Designing a minibinder against a bacterial methyltransferase domain

The chemical problem at this site was to cover exposed hydrophobic side chains, spread over helices and loops, while accommodating the charged residues and backbone groups among them. The target was a bacterial methyltransferase type 11 domain-containing protein, and the binder was a 94-residue helical minibinder. All structures and binding changes here came from computational prediction, not measurement.

Target sequence: MLQPSLTKIDRWRYKLISTYCISSVLDIGCGQKILSEYLPANSYTGCDIEGGDIRCSVYALPFGDRAFDTVVMGEILEHIGNPLYALEQAAAVAKQRIIVTVPNDYSLVRLSRLIAGRETEIEPEHIISYNSWNLARLFEQVKFTVRESFCFPLRLQLFPEIPIKSRFGYWLFSIADRT

Starting binder: GESKELRYADELMDFTPDGPRLFMIEAIFALLFEDLEDKYDEERKRLYKRMKALSKEKQDEVIAAFGKIARNPELTLAQLRAEFEKLLDEYEGQ

Folding the sequences together gives this model.
Amino acid sequence: MLQPSLTKIDRWRYKLISTYCISSVLDIGCGQKILSEYLPANSYTGCDIEGGDIRCSVYALPFGDRAFDTVVMGEILEHIGNPLYALEQAAAVAKQRIIVTVPNDYSLVRLSRLIAGRETEIEPEHIISYNSWNLARLFEQVKFTVRESFCFPLRLQLFPEIPIKSRFGYWLFSIADRT
Amino acid sequence: GESKELRYADELMDFTPDGPRLFMIEAIFALLFEDLEDKYDEERKRLYKRMKALSKEKQDEVIAAFGKIARNPELTLAQLRAEFEKLLDEYEGQ
């Protein structure tokens, strides 16, 4: 059973991430390890500064080179002051794939703020905004190539959230493979 | 079966004659209820029904009038909701 504090779209995000995961997964910034509920038993390791299976910082991962087939970085890069260094650490431990999710700067709610002449970003702990362009450039610096980049899910005020990809979707997903 | 949600999403994203108006209505409601939890669900639905009951011409006029009001950064979301309702009152009476 999923955690009671999760929204429907949070559950959709974890499920969608899981469909891109290959074999063994390191989940950096795992929180309560919700992603593990969508993966096969014994295929998942969670890492977080406040807990997880292993307490760790993205800046000092206690794992060997290429120890995991897939590394997931969900909702953490927007908080990181040195995203290139964080991606270098992830790339060192990722054998094949890195999956990133961040808030979409072009989401419907952010565009609504812009139209009203207001700041698009209101969360004080978000340091950097990402789009498909700048994430791809960061991945290239660590010898990974973005294979898929999209935004999901579409959130509408007049109907329930719709599980479709849209440029106006709530989160930006980037799936990158080692070059 | 028809999915109203999927057809509505298609209208927003296809360049149909109604798409830009629907997009602006979605944007207004996203702004008004961006911090929305379930407690505002009935208010949002009620205001939307009132907006959609207007003719397309009156909808365009409400969108334009609200756009001018929303540019005032000093207004809170609650004040913006009150101003939007005031516009609906005004245009329903024409």

In the starting model, the binder's first helix lay against the target's loop from Leu156 to Phe159. Its second helix spanned that loop and the target's helix bearing Leu108, Val109 and Ser112. Each mutant was built from, and compared with, the best design so far, called the reference.

Mutant 1. Changing phenylalanine 23 to asparagine was a large predicted setback. In the binder's second helix, Phe23 had rested against the target's Leu108 and Phe168; with asparagine, no reliable complex emerged. A small polar amide was probably a poor cover for those hydrophobic residues.

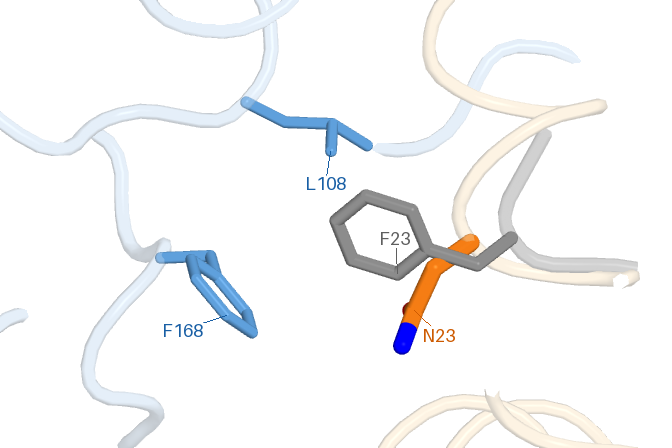
Phenylalanine 23 to asparagine near the target's Leu108 and Phe168, with the old side chain gray, the new one orange and target residues blue. In every panel, a dashed line is a polar contact in that particular model; only those that persist from model to model count as bonds in the text.

Mutant 2. With glutamate 37 changed to aspartate, the binder was predicted to bind much more strongly, and this became the reference. Glu37, in a binder loop, had no consistent target contact, while Asp37 only grazed the target's Ser5 and Thr7. The binder's Arg44 moved its hydrogen bond from the backbone of the target's Gln157 to the side chain, and contacts with the target's Phe168 and Arg113 were lost. These changes did not explain so large a gain.

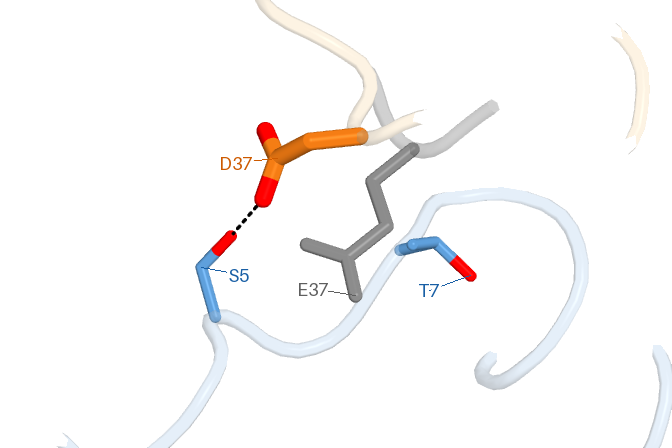
Glutamate 37 to aspartate near the target's Ser5 and Thr7, with the old binder superimposed on the new pose.

Mutant 3. Changing alanine 30 to isoleucine and aspartate 38 to leucine gave a far looser predicted partner, with no dependable pose. In the second helix, Ala30 had nestled against the target's Leu108 and Val109. In the third, Asp38 had touched the target's Thr7 and Lys8 and hydrogen-bonded to the latter's backbone. Crowding at 30, loss of the carboxylate at 38, or both could have been responsible.

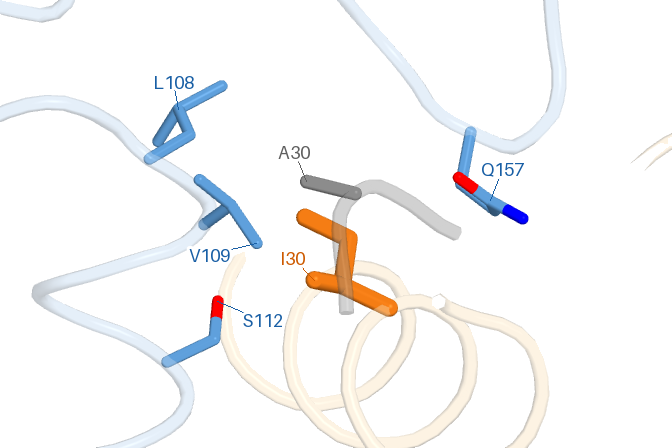
Alanine 30 to isoleucine among the target's Leu108, Val109, Ser112 and Gln157.

Mutant 4. The arginine 71 to glutamate mutant was expected to bind less avidly than the reference. Arg71, in the fourth helix, had brushed the target's Ala116, whereas Glu71 kept no regular contact. So faint a contact hardly explained the decline, although the charge reversal may have mattered.

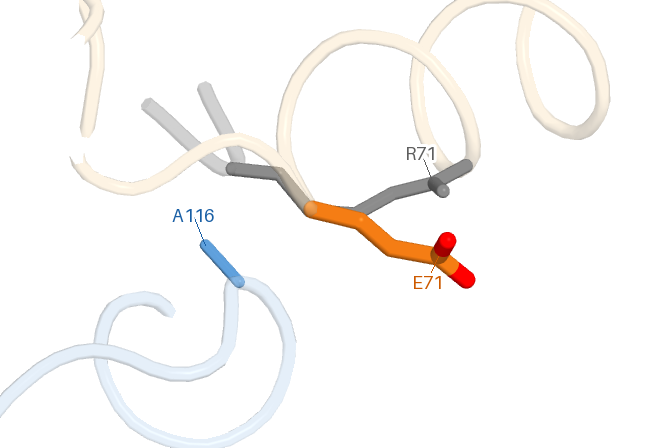
Arginine 71 to glutamate beside the target's Ala116.

Mutant 5. When glutamate 5 went to proline and tyrosine 8 to phenylalanine, predicted affinity was preserved, and the reference stayed. Both first-helix positions kept their target partners: Phe159 and Ile162 for position 5, and Leu156, Leu158 and Phe159 for position 8. This nonpolar patch apparently needed neither the carboxylate nor the hydroxyl.

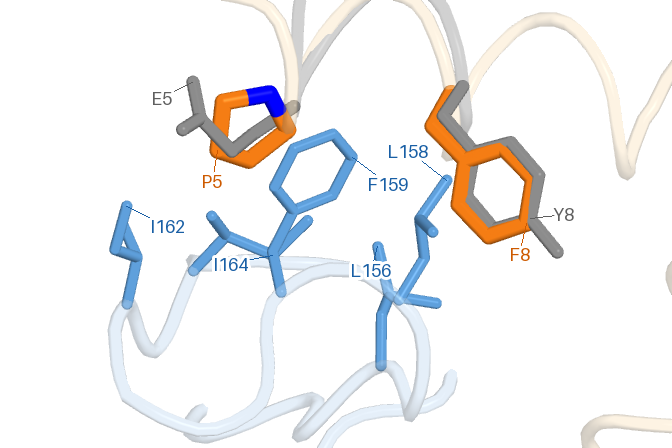
Glutamate 5 to proline and tyrosine 8 to phenylalanine near the target's Leu156, Leu158, Phe159 and Ile162.

Mutant 6. Combining tyrosine 8 to phenylalanine with phenylalanine 29 to tyrosine gave a complex predicted to form less readily. Position 8 lost touch with the target's Leu158, while position 29, in the second helix, still leaned on the target's Gln157. Because Phe8 had been tolerated in mutant 5, suspicion fell on the new hydroxyl at 29, though neither substitution was tested alone.

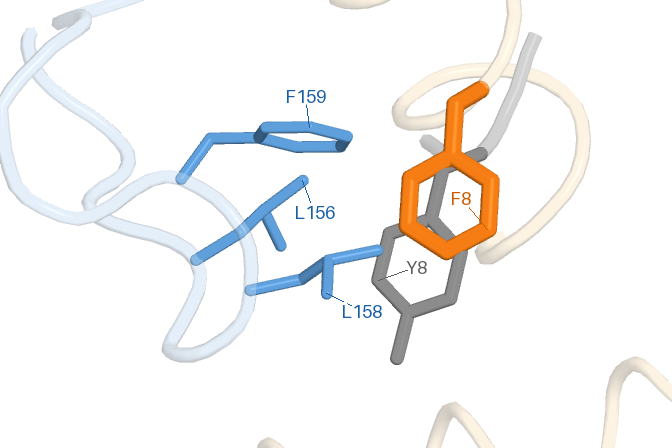
Tyrosine 8 to phenylalanine beside the target's Leu156, Leu158 and Phe159.

Mutant 7. Changing leucine 31 to valine amounted to a major setback in predicted binding. Leu31, in the second helix, had lain against the target's Arg113 and made a backbone hydrogen bond to its Ser112; Val31 only skimmed both. The binder shifted, gaining some contacts but losing those of Tyr8 with the target's Leu158 and Ala30 with the target's Leu108. The shorter, beta-branched side chain may have seated the helix poorly.

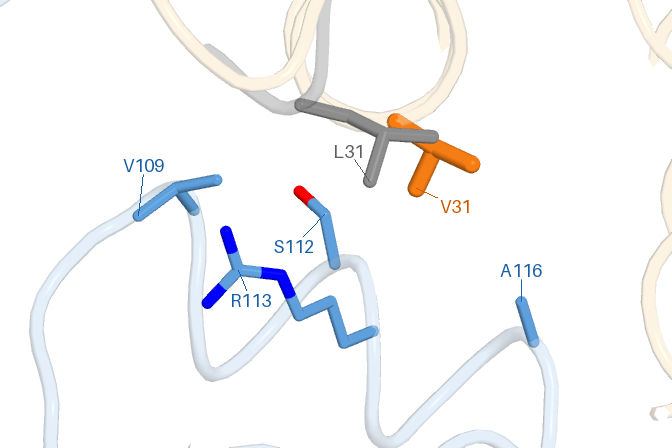
Leucine 31 to valine near the target's Val109, Ser112, Arg113 and Ala116.

Mutant 8. With leucine 12 changed to methionine and glutamate 26 to lysine, modelled binding was far weaker, and no pose could be trusted. Leu12, in the first helix, had made only glancing contact with the target's Leu156. Glu26, in the second, had packed against the target's Leu156 and Gln157 and hydrogen-bonded to the latter's backbone. Lysine cannot accept such a bond, making it the likelier culprit, but the pair was never separated.

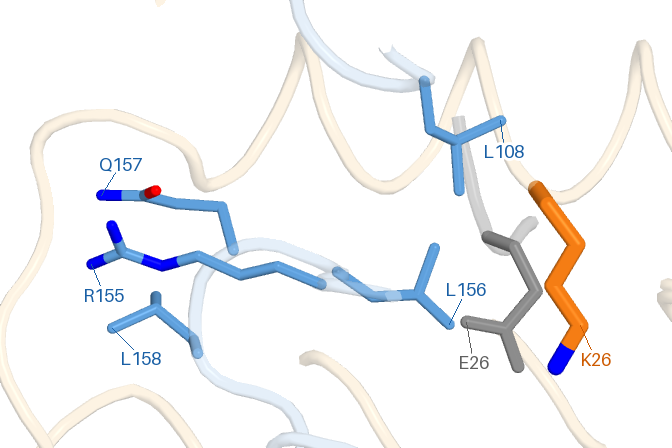
Glutamate 26 to lysine beside the target's loop from Arg155 to Leu158.

Mutant 9. Changing aspartate 37 to glutamate and asparagine 72 to arginine made the binder a much looser partner in the model. Both sat in loops. Glu37 just reached the target's Thr7, Arg72 kept the backbone hydrogen bond to the target's Arg118, and the binder's Glu34 regained its salt bridge with the target's Arg113. The contacts offered little explanation. The loss was consistent with undoing mutant 2, although Arg72 may have contributed.

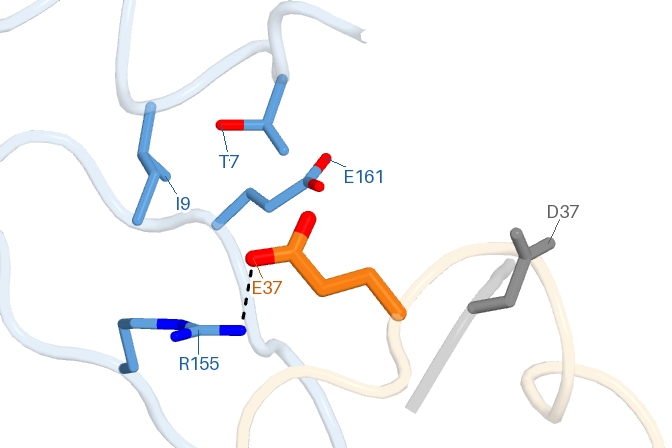
Aspartate 37 to glutamate near the target's Thr7, Ile9, Arg155 and Glu161, with the old binder overlaid on the new pose.

Mutant 10. The tyrosine 48 to valine mutant was predicted to bind about as well as the reference and was not kept. From the third helix, valine still met the target's Gln157 and Leu158. The binder's Ile25 and Glu26 gained contacts with that same leucine, and its Arg44 paired with the target's Glu161, perhaps offsetting the missing ring.

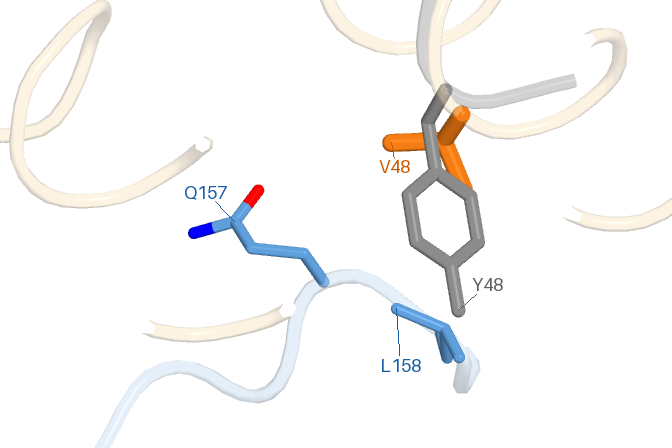
Tyrosine 48 to valine against the target's Gln157 and Leu158.

Mutant 11. When alanine 30 became methionine, computed affinity fell sharply. The snug fit against the target's Leu108 and Val109 gave way to no credible pose. Together with mutant 3, this suggested too little room for a larger side chain, whether branched or flexible.

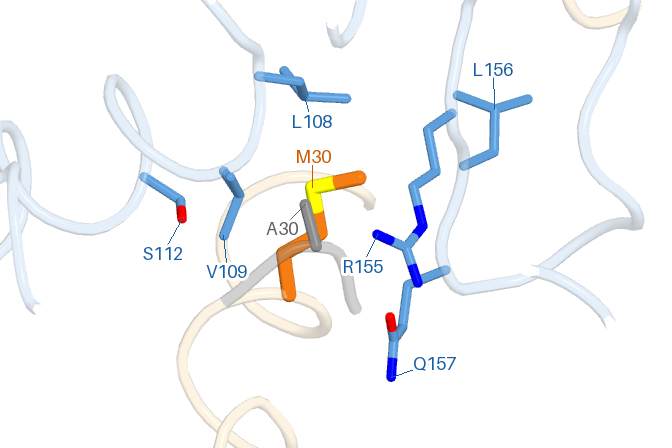
Alanine 30 to methionine amid the target's Leu108, Val109, Ser112 and Arg155 to Gln157.

Mutant 12. Changing methionine 13 to phenylalanine and arginine 44 to isoleucine gave a complex predicted to form more readily, and both were carried forward in the new reference. In the first helix, position 13 traded packing on the target's Phe168 for light contact with its Leu154 and Leu156. In the third, Ile44 gave up arginine's hydrogen bond to the target's Gln157 but still rested on it, and no longer put a positive charge near the target's Arg155. The binder's Glu26, Asp41 and Arg71 gained polar contacts with the target's Leu158, Lys8 and Ile115, respectively. Relief of repulsion was a plausible cause, but neither substitution was isolated.

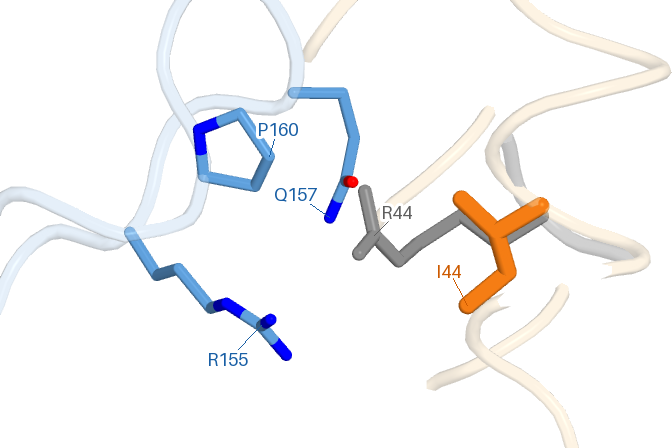
Arginine 44 to isoleucine near the target's Arg155, Gln157 and Pro160.

Mutant 13. Changing alanine 27 to leucine proved neutral in the prediction, so alanine stayed. Ala27, in the second helix, had scarcely reached the target's Leu108 and Ser112; leucine packed against both and against its Leu111. The binder's Met24 lost the target's Ile115, however, and new contacts elsewhere brought no net gain. There was apparently room here, but little reward for filling it.

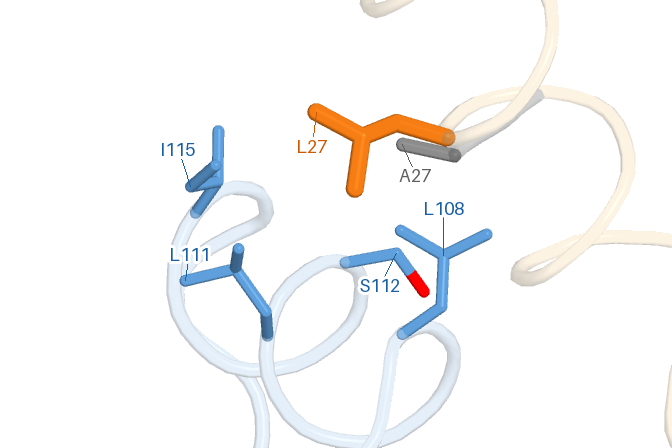
Alanine 27 to leucine among the target's Leu108, Leu111, Ser112 and Ile115.

Mutant 14. With leucine 36 changed to methionine, the binder was expected to bind about as strongly as the reference, which was retained. This loop position lost its faint touch on the target's Thr7, and the binder's Arg71 lost its hydrogen bond to the backbone of the target's Ile115. Neither seemed essential.

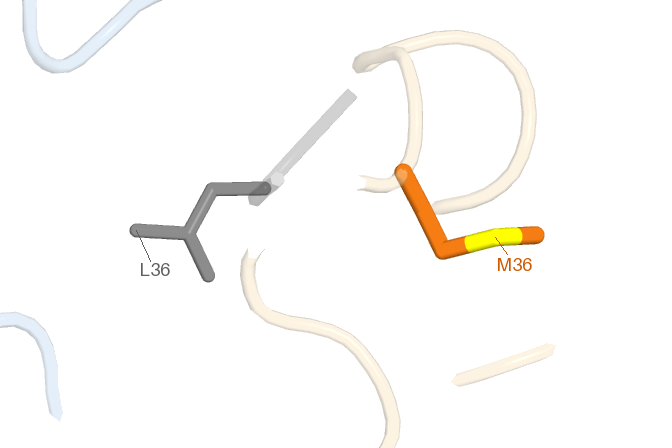
Leucine 36 to methionine, with the old binder laid over the new pose and no target residue close enough to draw.

Mutant 15. Changing phenylalanine 33 to tyrosine left an essentially unchanged predicted partner and was not adopted. Neither ring made lasting target contact from this loop, so the hydroxyl presumably had little to affect. The binder's Phe23 newly reached the target's Ile115, without evident benefit.

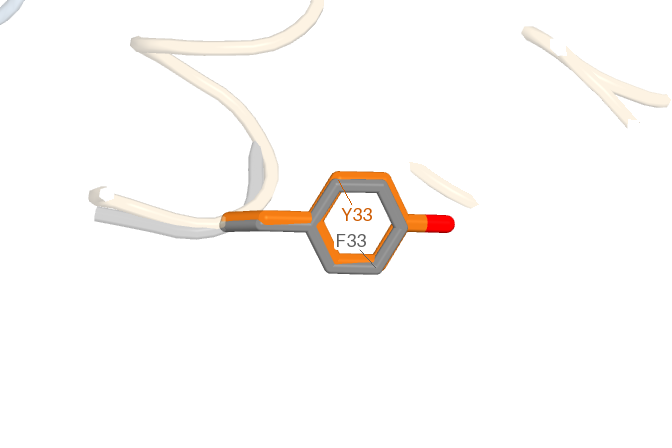
Phenylalanine 33 to tyrosine, with no target residue near enough to show.

Mutant 16. The mutant pairing alanine 27 to leucine with glutamate 34 to glutamine was predicted to bind less avidly. Leu27 packed as in mutant 13 and also reached the target's Ile115. Loop position 34 stayed on the target's Val109, but its salt bridge with the target's Arg113 became a hydrogen bond. The pose shifted, costing the binder's Glu26 its bond to the target's Leu158 and Ala30 its contact with Val109. Since Leu27 alone was neutral, Gln34 was implicated, at least in this combination. The salt bridge may not have been the whole reason, as mutant 2 had improved while losing it.

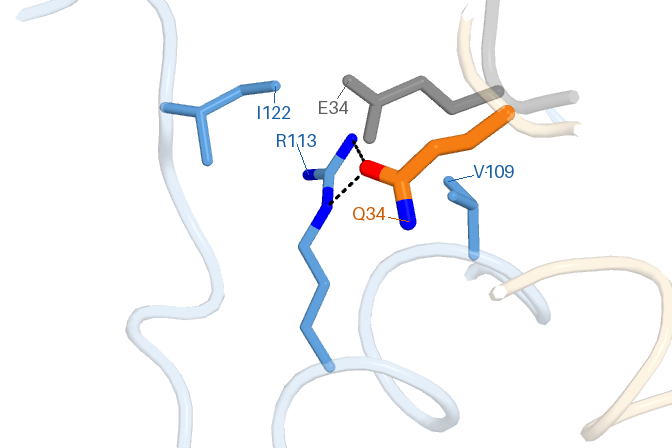
Glutamate 34 to glutamine near the target's Val109, Arg113 and Ile122.

The best design overall was mutant 12, carrying Phe13, Asp37 and Ile44. It had a confidently modelled interface and was predicted to bind far better than the starting binder.

Final binder: GESKELRYADELFDFTPDGPRLFMIEAIFALLFEDLDDKYDEEIKRLYKRMKALSKEKQDEVIAAFGKIARNPELTLAQLRAEFEKLLDEYEGQ

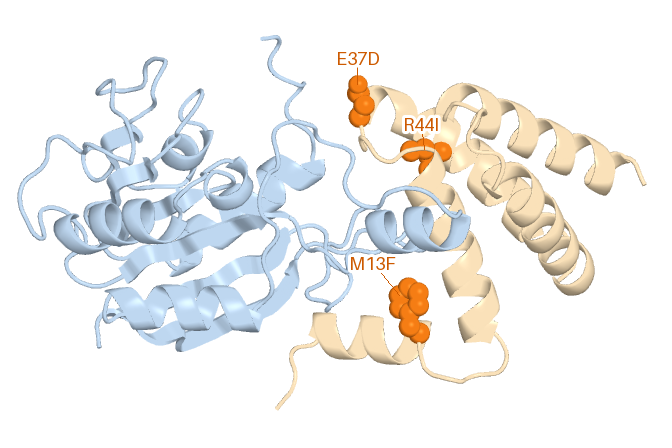
The final complex, with the target pale blue, the binder pale orange and side chains that differ from the start as orange spheres.

The predictions favored a closely fitted second helix on the binder: a large hydrophobic ring at 23 over the target's Leu108, a small alanine at 30 against its Leu108 and Val109, and leucine at 31 along its Arg113. They favored aspartate over glutamate at 37, for unclear reasons. With less certainty, since the substitutions came in pairs, they supported glutamate at 26 for the backbone of the target's Gln157 and Leu158, glutamate at 34 for its Arg113, aspartate at 38 near its Lys8, phenylalanine at 29, and Phe13 together with an uncharged Ile44. Binder positions 5, 8, 27, 33, 36 and 48 tolerated the alternatives tried, at least in some combinations. The clearest things to avoid were a small polar residue at 23, bulk at 30, valine at 31 and a negative charge in place of Arg71.